Student: The site on this bacterial YhcH/YjgK/YiaL family protein mixes charged and polar side chains with hydrophobic ones, largely on strands. How can a minibinder cover the greasy parts while satisfying the polar groups?

The target: MIIDKLKNASFYYGISEKIATALKYLEKTDLSEFQNGKYEIEGDDIFVIVQDYHTKPVSEGKFEAHRKYIDIQYIIKGVEKMGYTYVHNLKPSTEYDEEKDIIFLEGDGDFVTVEKGFFTIFATEDAHMPGIESKTSEYVKKAVVKIKV

The 65-residue starting binder: GEEEIYEELLRIADAFRNYLRNNGLPETEESYARAEEAAKAKAPEHPELIERVAQSFRDMLEYPQ

Predicted starting complex, target first:
């Protein structure tokens, strides 16, 4: 799991060409004006989902993990907490959904505060619980870049 | 201004979550459609913010994070 400011994105280009492409897209594109939806960067290999929502109490959160795609989650506006732990520390609560590339899991993890201008990278073994309120429920606009493994 | 809009969106989002909880409903398109209908019946003058909140819940179903 990685967390950093977008201005430091070049430190992570060496991980893979697809991650570098995704980070460069976030650096050069003003997503604050985008409508919610899916936008292709490299077909199904790299695409971005722009979403907005209000953060929720941790008691309503669910850990999730992905098998086909890596996440880069970039906060365009607002602040949220994201839970994290190694996926095998958790007990699956659903079956893996192949169409949505998601499994939900139960257990505990550690939380980080992610604010405007920061991104996280969650690989397939990084279970995460996004969208959690920092102090009170707040509006968040987020870009989630999906990178095919 | 923008802060007043975000506070109203927050109230609507809380109303959706409370509706699902109070009715024992799962997080599904059908549940959010019911929550949207109930919210619009209660406050019919300005449906656009209710529709925006409903769409954000549906988007999270389609594109999990």
């Amino acid at each position: 799991m990685i967390i950093d400011k977008l201005k430091n994105a070049s430190f992570y280009y060496g991980i893979s060409e697809k991650i570098a492409t995704a980070l460069k897209y976030l650096e050069k594109t003003d997503l604050s004006e985008f409508q919610n939806g899916k936008y292709e960067i490299e077909g199904d290999d790299i695409f971005v989902i722009v979403q907005d929502y209000h953060t929720k109490p941790v008691s309503e959160g669910k850990f999730e993990a992905h098998r086909k795609y890596i996440d880069i989650q970039y906060i365009i506006k607002g602040v949220e907490k994201m839970g994290y732990t190694y996926v095998h520390n958790l007990k699956p609560s659903t079956e893996y959904d192949e169409e949505k590339d998601i499994i939900f899991l139960e257990g505990d993890g550690d939380f980080v505060t992610v604010e405007k201008g920061f991104f996280t990278i969650f690989a397939t073994e990084d279970a995460h619980m996004p969208g959690i309120e920092s102090k009170t429920s707040e509006y968040v606009k987020k870009a989630v870049v999906k990178i095919k493994v | 201004g923008e802060e007043e809009i975000y506070e109203e969106l927050l109230r609507i989002a809380d109303a959706f979550r409370n509706y699902l909880r109070n009715n024992g409903l799962p997080e599904t398109e059908e549940s959010y459609a019911r929550a949207e209908e109930a919210a619009k019946a209660k406050a019919p003058e300005h449906p656009e913010l209710i529709e925006r909140v409903a769409q954000s819940f549906r988007d999270m179903l389609e594109y999990p994070q």

Tutor: Initially, the binder's first helix lies against target H54 and E60, its third helix meets target Q51, D52 and Y53, and its tail reaches target H128 and K142. All structures and outcomes here are computed, and none has been measured. Each trial mutates the best binder so far, the parent.

Student: Do L10->F and P64->V hurt or help binding?

Tutor: They are predicted to hurt. In the parent, helical L10 touches target H54 and S137, and tail residue P64 rests against target K100 and I102. The variant has no reliable pose, and either mutation could be responsible.

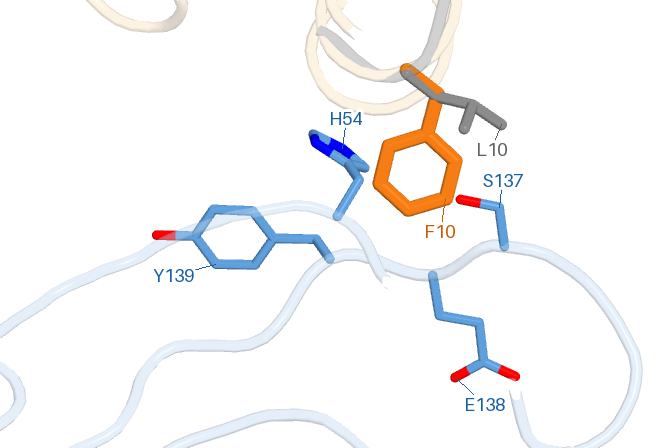
L10->F overlaid on the parent's pose near target H54 and S137, with the old side chain gray, the new orange and target residues blue. In every panel, a dashed line is a polar contact in that particular model; a bond that most other predictions lack is treated as absent in the text.

Student: Do L10->T and S56->N damage binding?

Tutor: They don't; predicted binding is stable. T10 keeps leucine's contacts, and N56, in the third helix, hydrogen-bonds to target D52, which serine only grazes. That bond brings no net gain, so the parent stays.

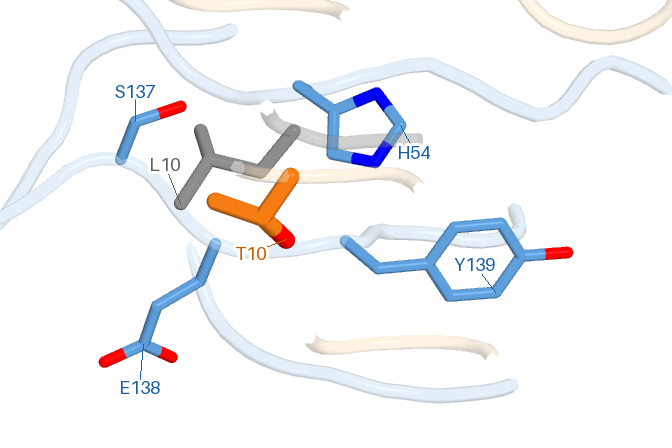
L10->T beside target H54 and S137.

Student: Does A13->V make the binder stick better?

Tutor: No, modelled binding stays roughly where it was. Either residue touches target H54 from the first helix, and hydrogen bonds elsewhere are both gained and lost.

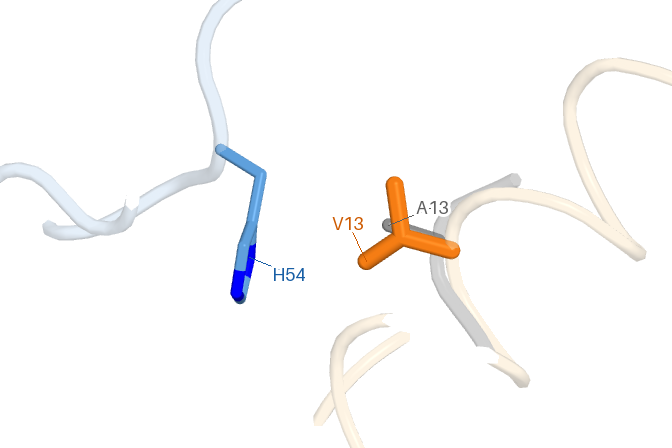
A13->V beside target H54.

Student: I need something at least as good as the parent. Does A13->V with Y63->R clear that bar?

Tutor: No, it is predicted to fall far short, with no dependable pose. Since A13->V alone is neutral, suspicion falls on Y63->R. The tail's tyrosine lies against target K38 and I49; arginine would replace that ring with a positive charge near a lysine.

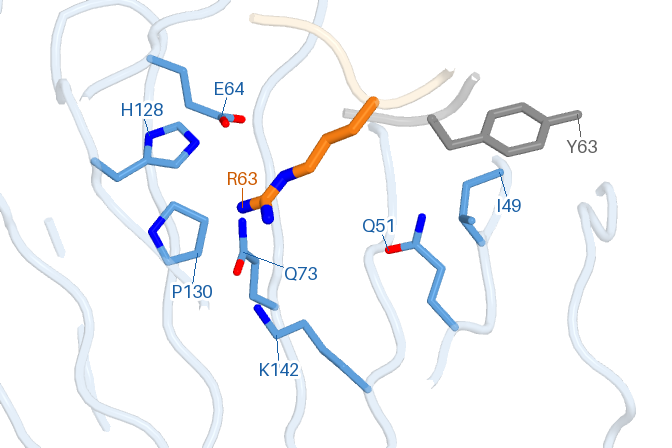
Y63->R overlaid on the parent's pose near target I49 and Q51.

Student: Would P64->S be preferred over the parent?

Tutor: No, the parent is expected to bind far better, and the variant's placement is uncertain. Proline probably both stiffens the tail and supplies a nonpolar surface for target K100 and I102. Serine does neither well.

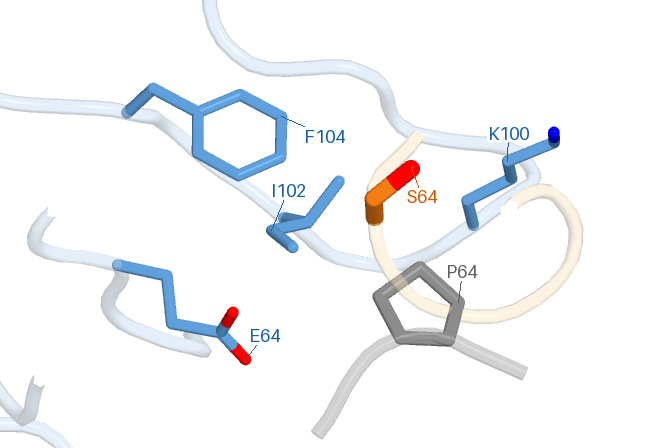
P64->S overlaid on the parent's pose near target K100 and I102.

Student: How would binding shift with L10->W and E62->Q?

Tutor: It would likely weaken, and no clear pose emerges. E62, ending the third helix, only brushes target K100. Tryptophan may fit poorly beside target H54, but the lost negative charge could also matter.

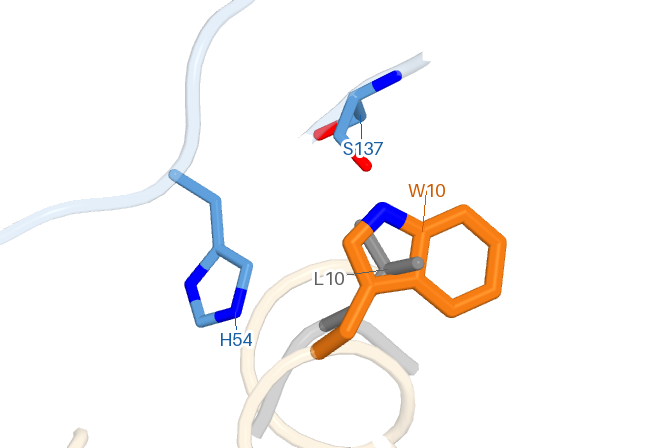
L10->W near target H54 and S137.

Student: Do L9->N, R17->Q and M60->N help or hurt?

Tutor: Neither, by prediction. In the first helix, N9 nearly loses target H54, and Q17 gives up the salt bridge to target E60. In the third, N60 trades contact with target Y53 for hydrogen bonds to target Q51 and the D52 backbone. Gains may offset losses.

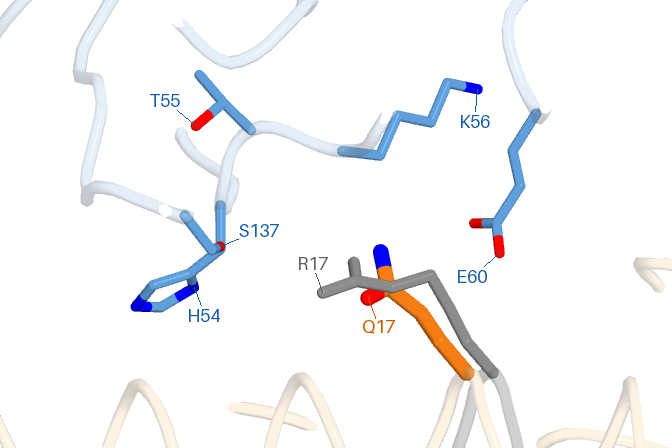
R17->Q near target H54, K56 and E60.

Student: Is binding damaged by R17->Y with P64->F?

Tutor: It is; predicted binding suffers badly, leaving no trustworthy pose. The previous trial tolerates losing R17, so I suspect the proline's replacement, though this pair doesn't isolate it.

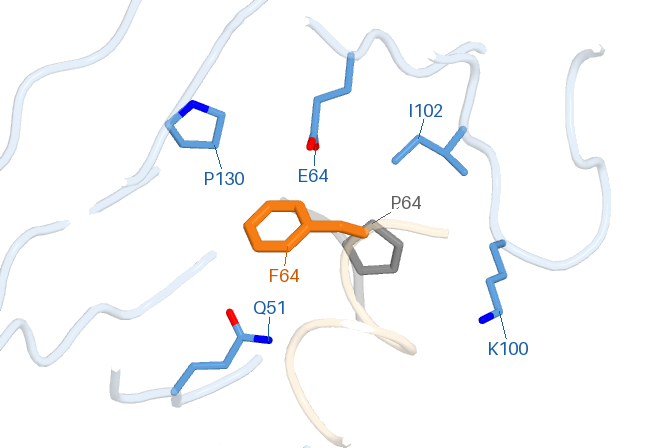
P64->F overlaid on the parent's pose near target K100 and I102.

Student: Would E27->Y and Y63->W tighten the grip?

Tutor: No, they make computed binding much worse, and the pose is unresolved. Loop residue E27 only skims target K62, so the likelier cause is tryptophan fitting poorly against target K38 and I49.

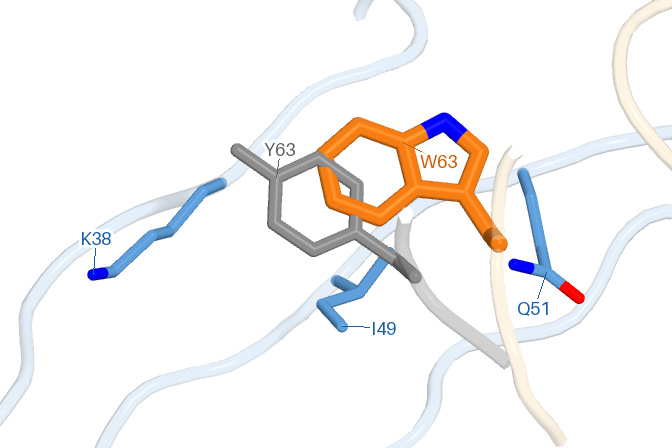
Y63->W near target K38, I49 and Q51.

Student: Does R52->N at least match the parent?

Tutor: No, it falls short in the prediction, without a convincing pose. From the third helix, binder R52 forms a salt bridge with target D52 and a hydrogen bond with target Y139. Asparagine is uncharged and probably too short to substitute.

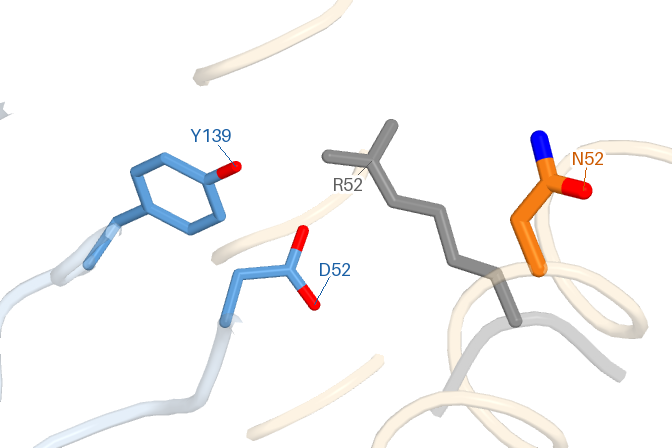
R52->N near target D52 and Y139.

Student: Is A13->L with R17->K preferable to the parent?

Tutor: No, the parent should bind better, as modelled; the variant has no settled placement. Leucine may crowd target H54, or lysine may pair less well with target E60, but the contacts cannot say which.

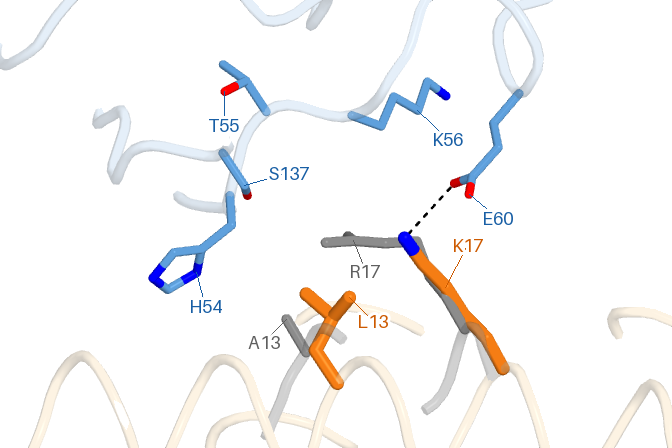
R17->K and A13->L near target H54 and E60.

Student: What shift would P64->D bring?

Tutor: Binding would likely weaken sharply, and no pose is reliable. Aspartate could in principle pair with target K100, but like serine it lacks proline's rigid, nonpolar ring.

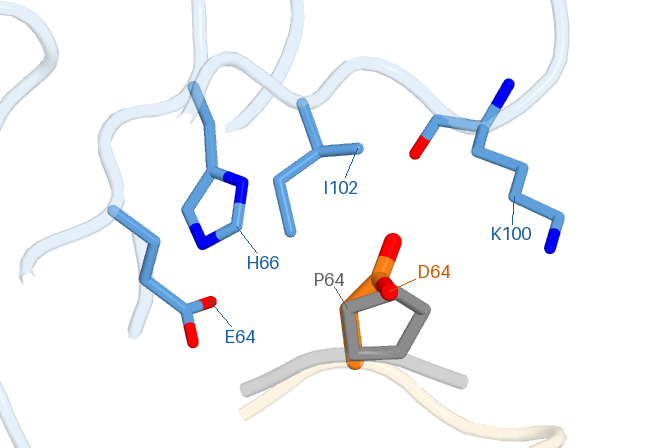
P64->D near target K100 and I102.

Student: Does D59->F hurt or help?

Tutor: It is predicted to help, and becomes the parent. D59, in the third helix, offers only a backbone hydrogen bond to target Q51. Phenylalanine spreads across target N36, G37, I49 and Q51, probably burying surface that a small charged side chain cannot.

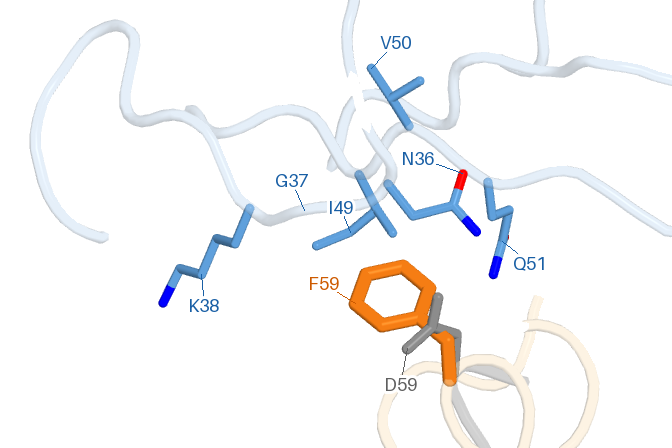
D59->F against target N36, G37, I49 and Q51.

Student: Do Y6->E, K42->A and M60->Q damage binding?

Tutor: They don't; modelled binding improves, and all three carry forward. In the first helix, E6 exchanges tyrosine's contacts with target K77 and Y139 for a salt bridge to K77. Q60 keeps target Y53 but loses contact with target Q51. Position 42, in the second helix, has no lasting target contact either way. The salt bridge is a plausible contributor, but no mutation is isolated.

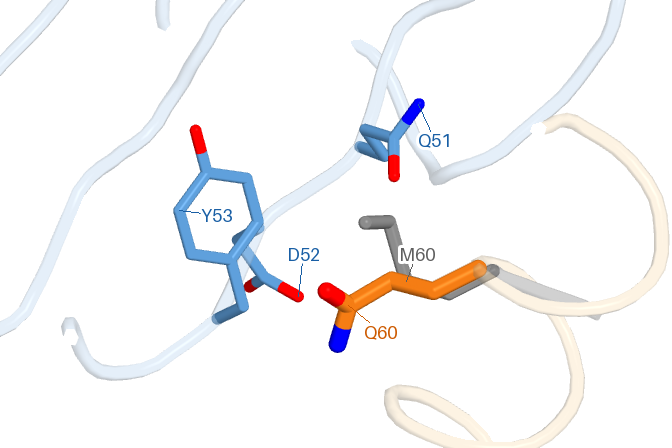
M60->Q beside target Q51, D52 and Y53.

Student: Do R17->S and Q65->M make it stick better?

Tutor: No, they make predicted binding worse. S17 loses arginine's hydrogen bond, in this parent, to the target H54 backbone. Terminal M65 keeps its backbone bonds and nonpolar contacts, but lacks glutamine's hydrogen bonds to target Q51, Y53 and K142. That pocket probably favors an amide, though both losses may count.

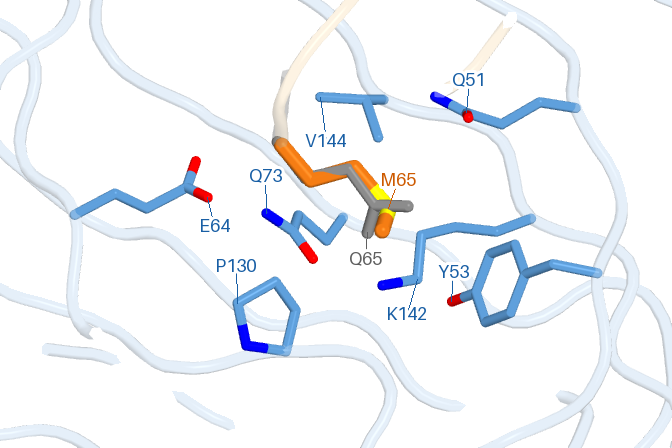
Q65->M among target Q51, Y53, P130 and K142.

Student: Does L10->F with Y63->H clear the parent's bar?

Tutor: No, it is computed to fall far short. F10 retains leucine's contacts, while H63 keeps target I49 and makes a backbone bond to target Q51 but loses target K38. The smaller ring may cover too little, although L10->F also appears in an earlier weakened variant.

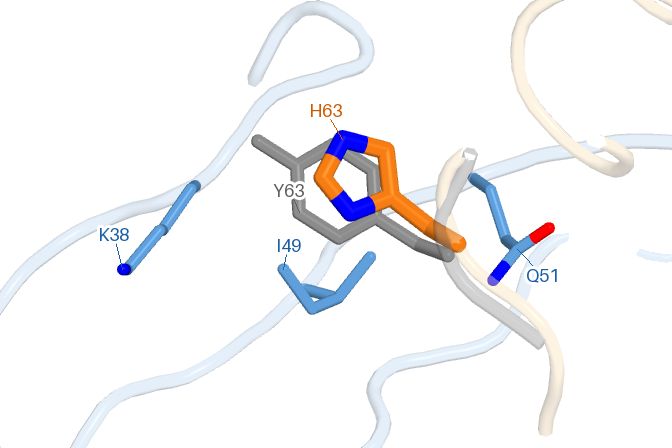
Y63->H near target K38, I49 and Q51.

Student: Would L10->G with S56->R be preferred over the parent?

Tutor: Yes, it is expected to bind better, and both are kept. R56 replaces serine's hydrogen bond to the target D52 backbone with a salt bridge to its side chain. G10 nearly leaves target H54 and A13 loses it, while E6 gains contact with target H54 and Y139. Charge pairing and a resettled first helix could both contribute.

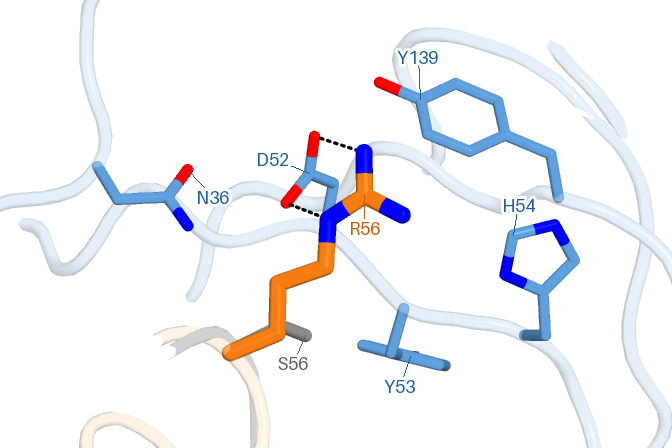
S56->R near target D52, Y53 and H54.

Student: Which design is best overall?

Tutor: This last one, carrying Y6->E, L10->G, K42->A, S56->R, D59->F and M60->Q. Its modelled interface is confident, and its predicted binding is far better than the start's.

Its sequence: GEEEIEEELGRIADAFRNYLRNNGLPETEESYARAEEAAKAAAPEHPELIERVAQRFRFQLEYPQ

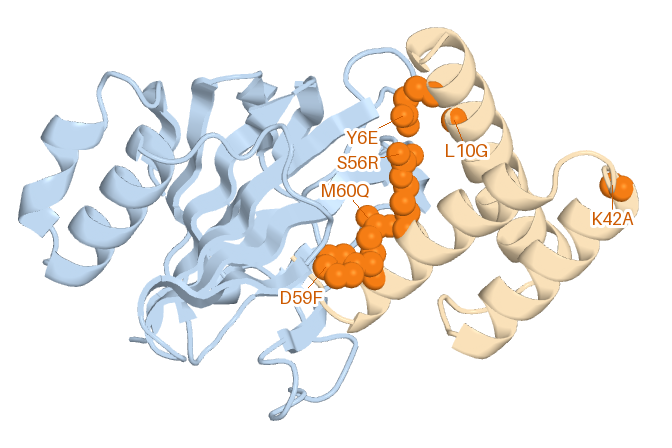
The final complex, with the target pale blue, the binder pale orange and mutated side chains as orange spheres.

Student: So what does this target want from a binder?

Tutor: The predictions favor keeping the binder's tail: Y63 against target K38 and I49, rigid P64 against target K100 and I102, and Q65 hydrogen-bonding through its amide to target Q51 and K142 and through its backbone to target E64, H66, Q73 and H128. Every variant altering these positions fares worse, though only P64 is changed alone.

They also favor an aromatic ring at binder position 59, over target G37 and I49, and arginines facing acids: binder R56 at target D52, and binder R17 and R21 at target E60. Binder E6 sits against target H54 and Y139, and Q60 against target Y53. Avoid shortening binder R52 to asparagine, and be wary of bulky residues at binder positions 10 and 13, although that evidence comes only from combined mutations.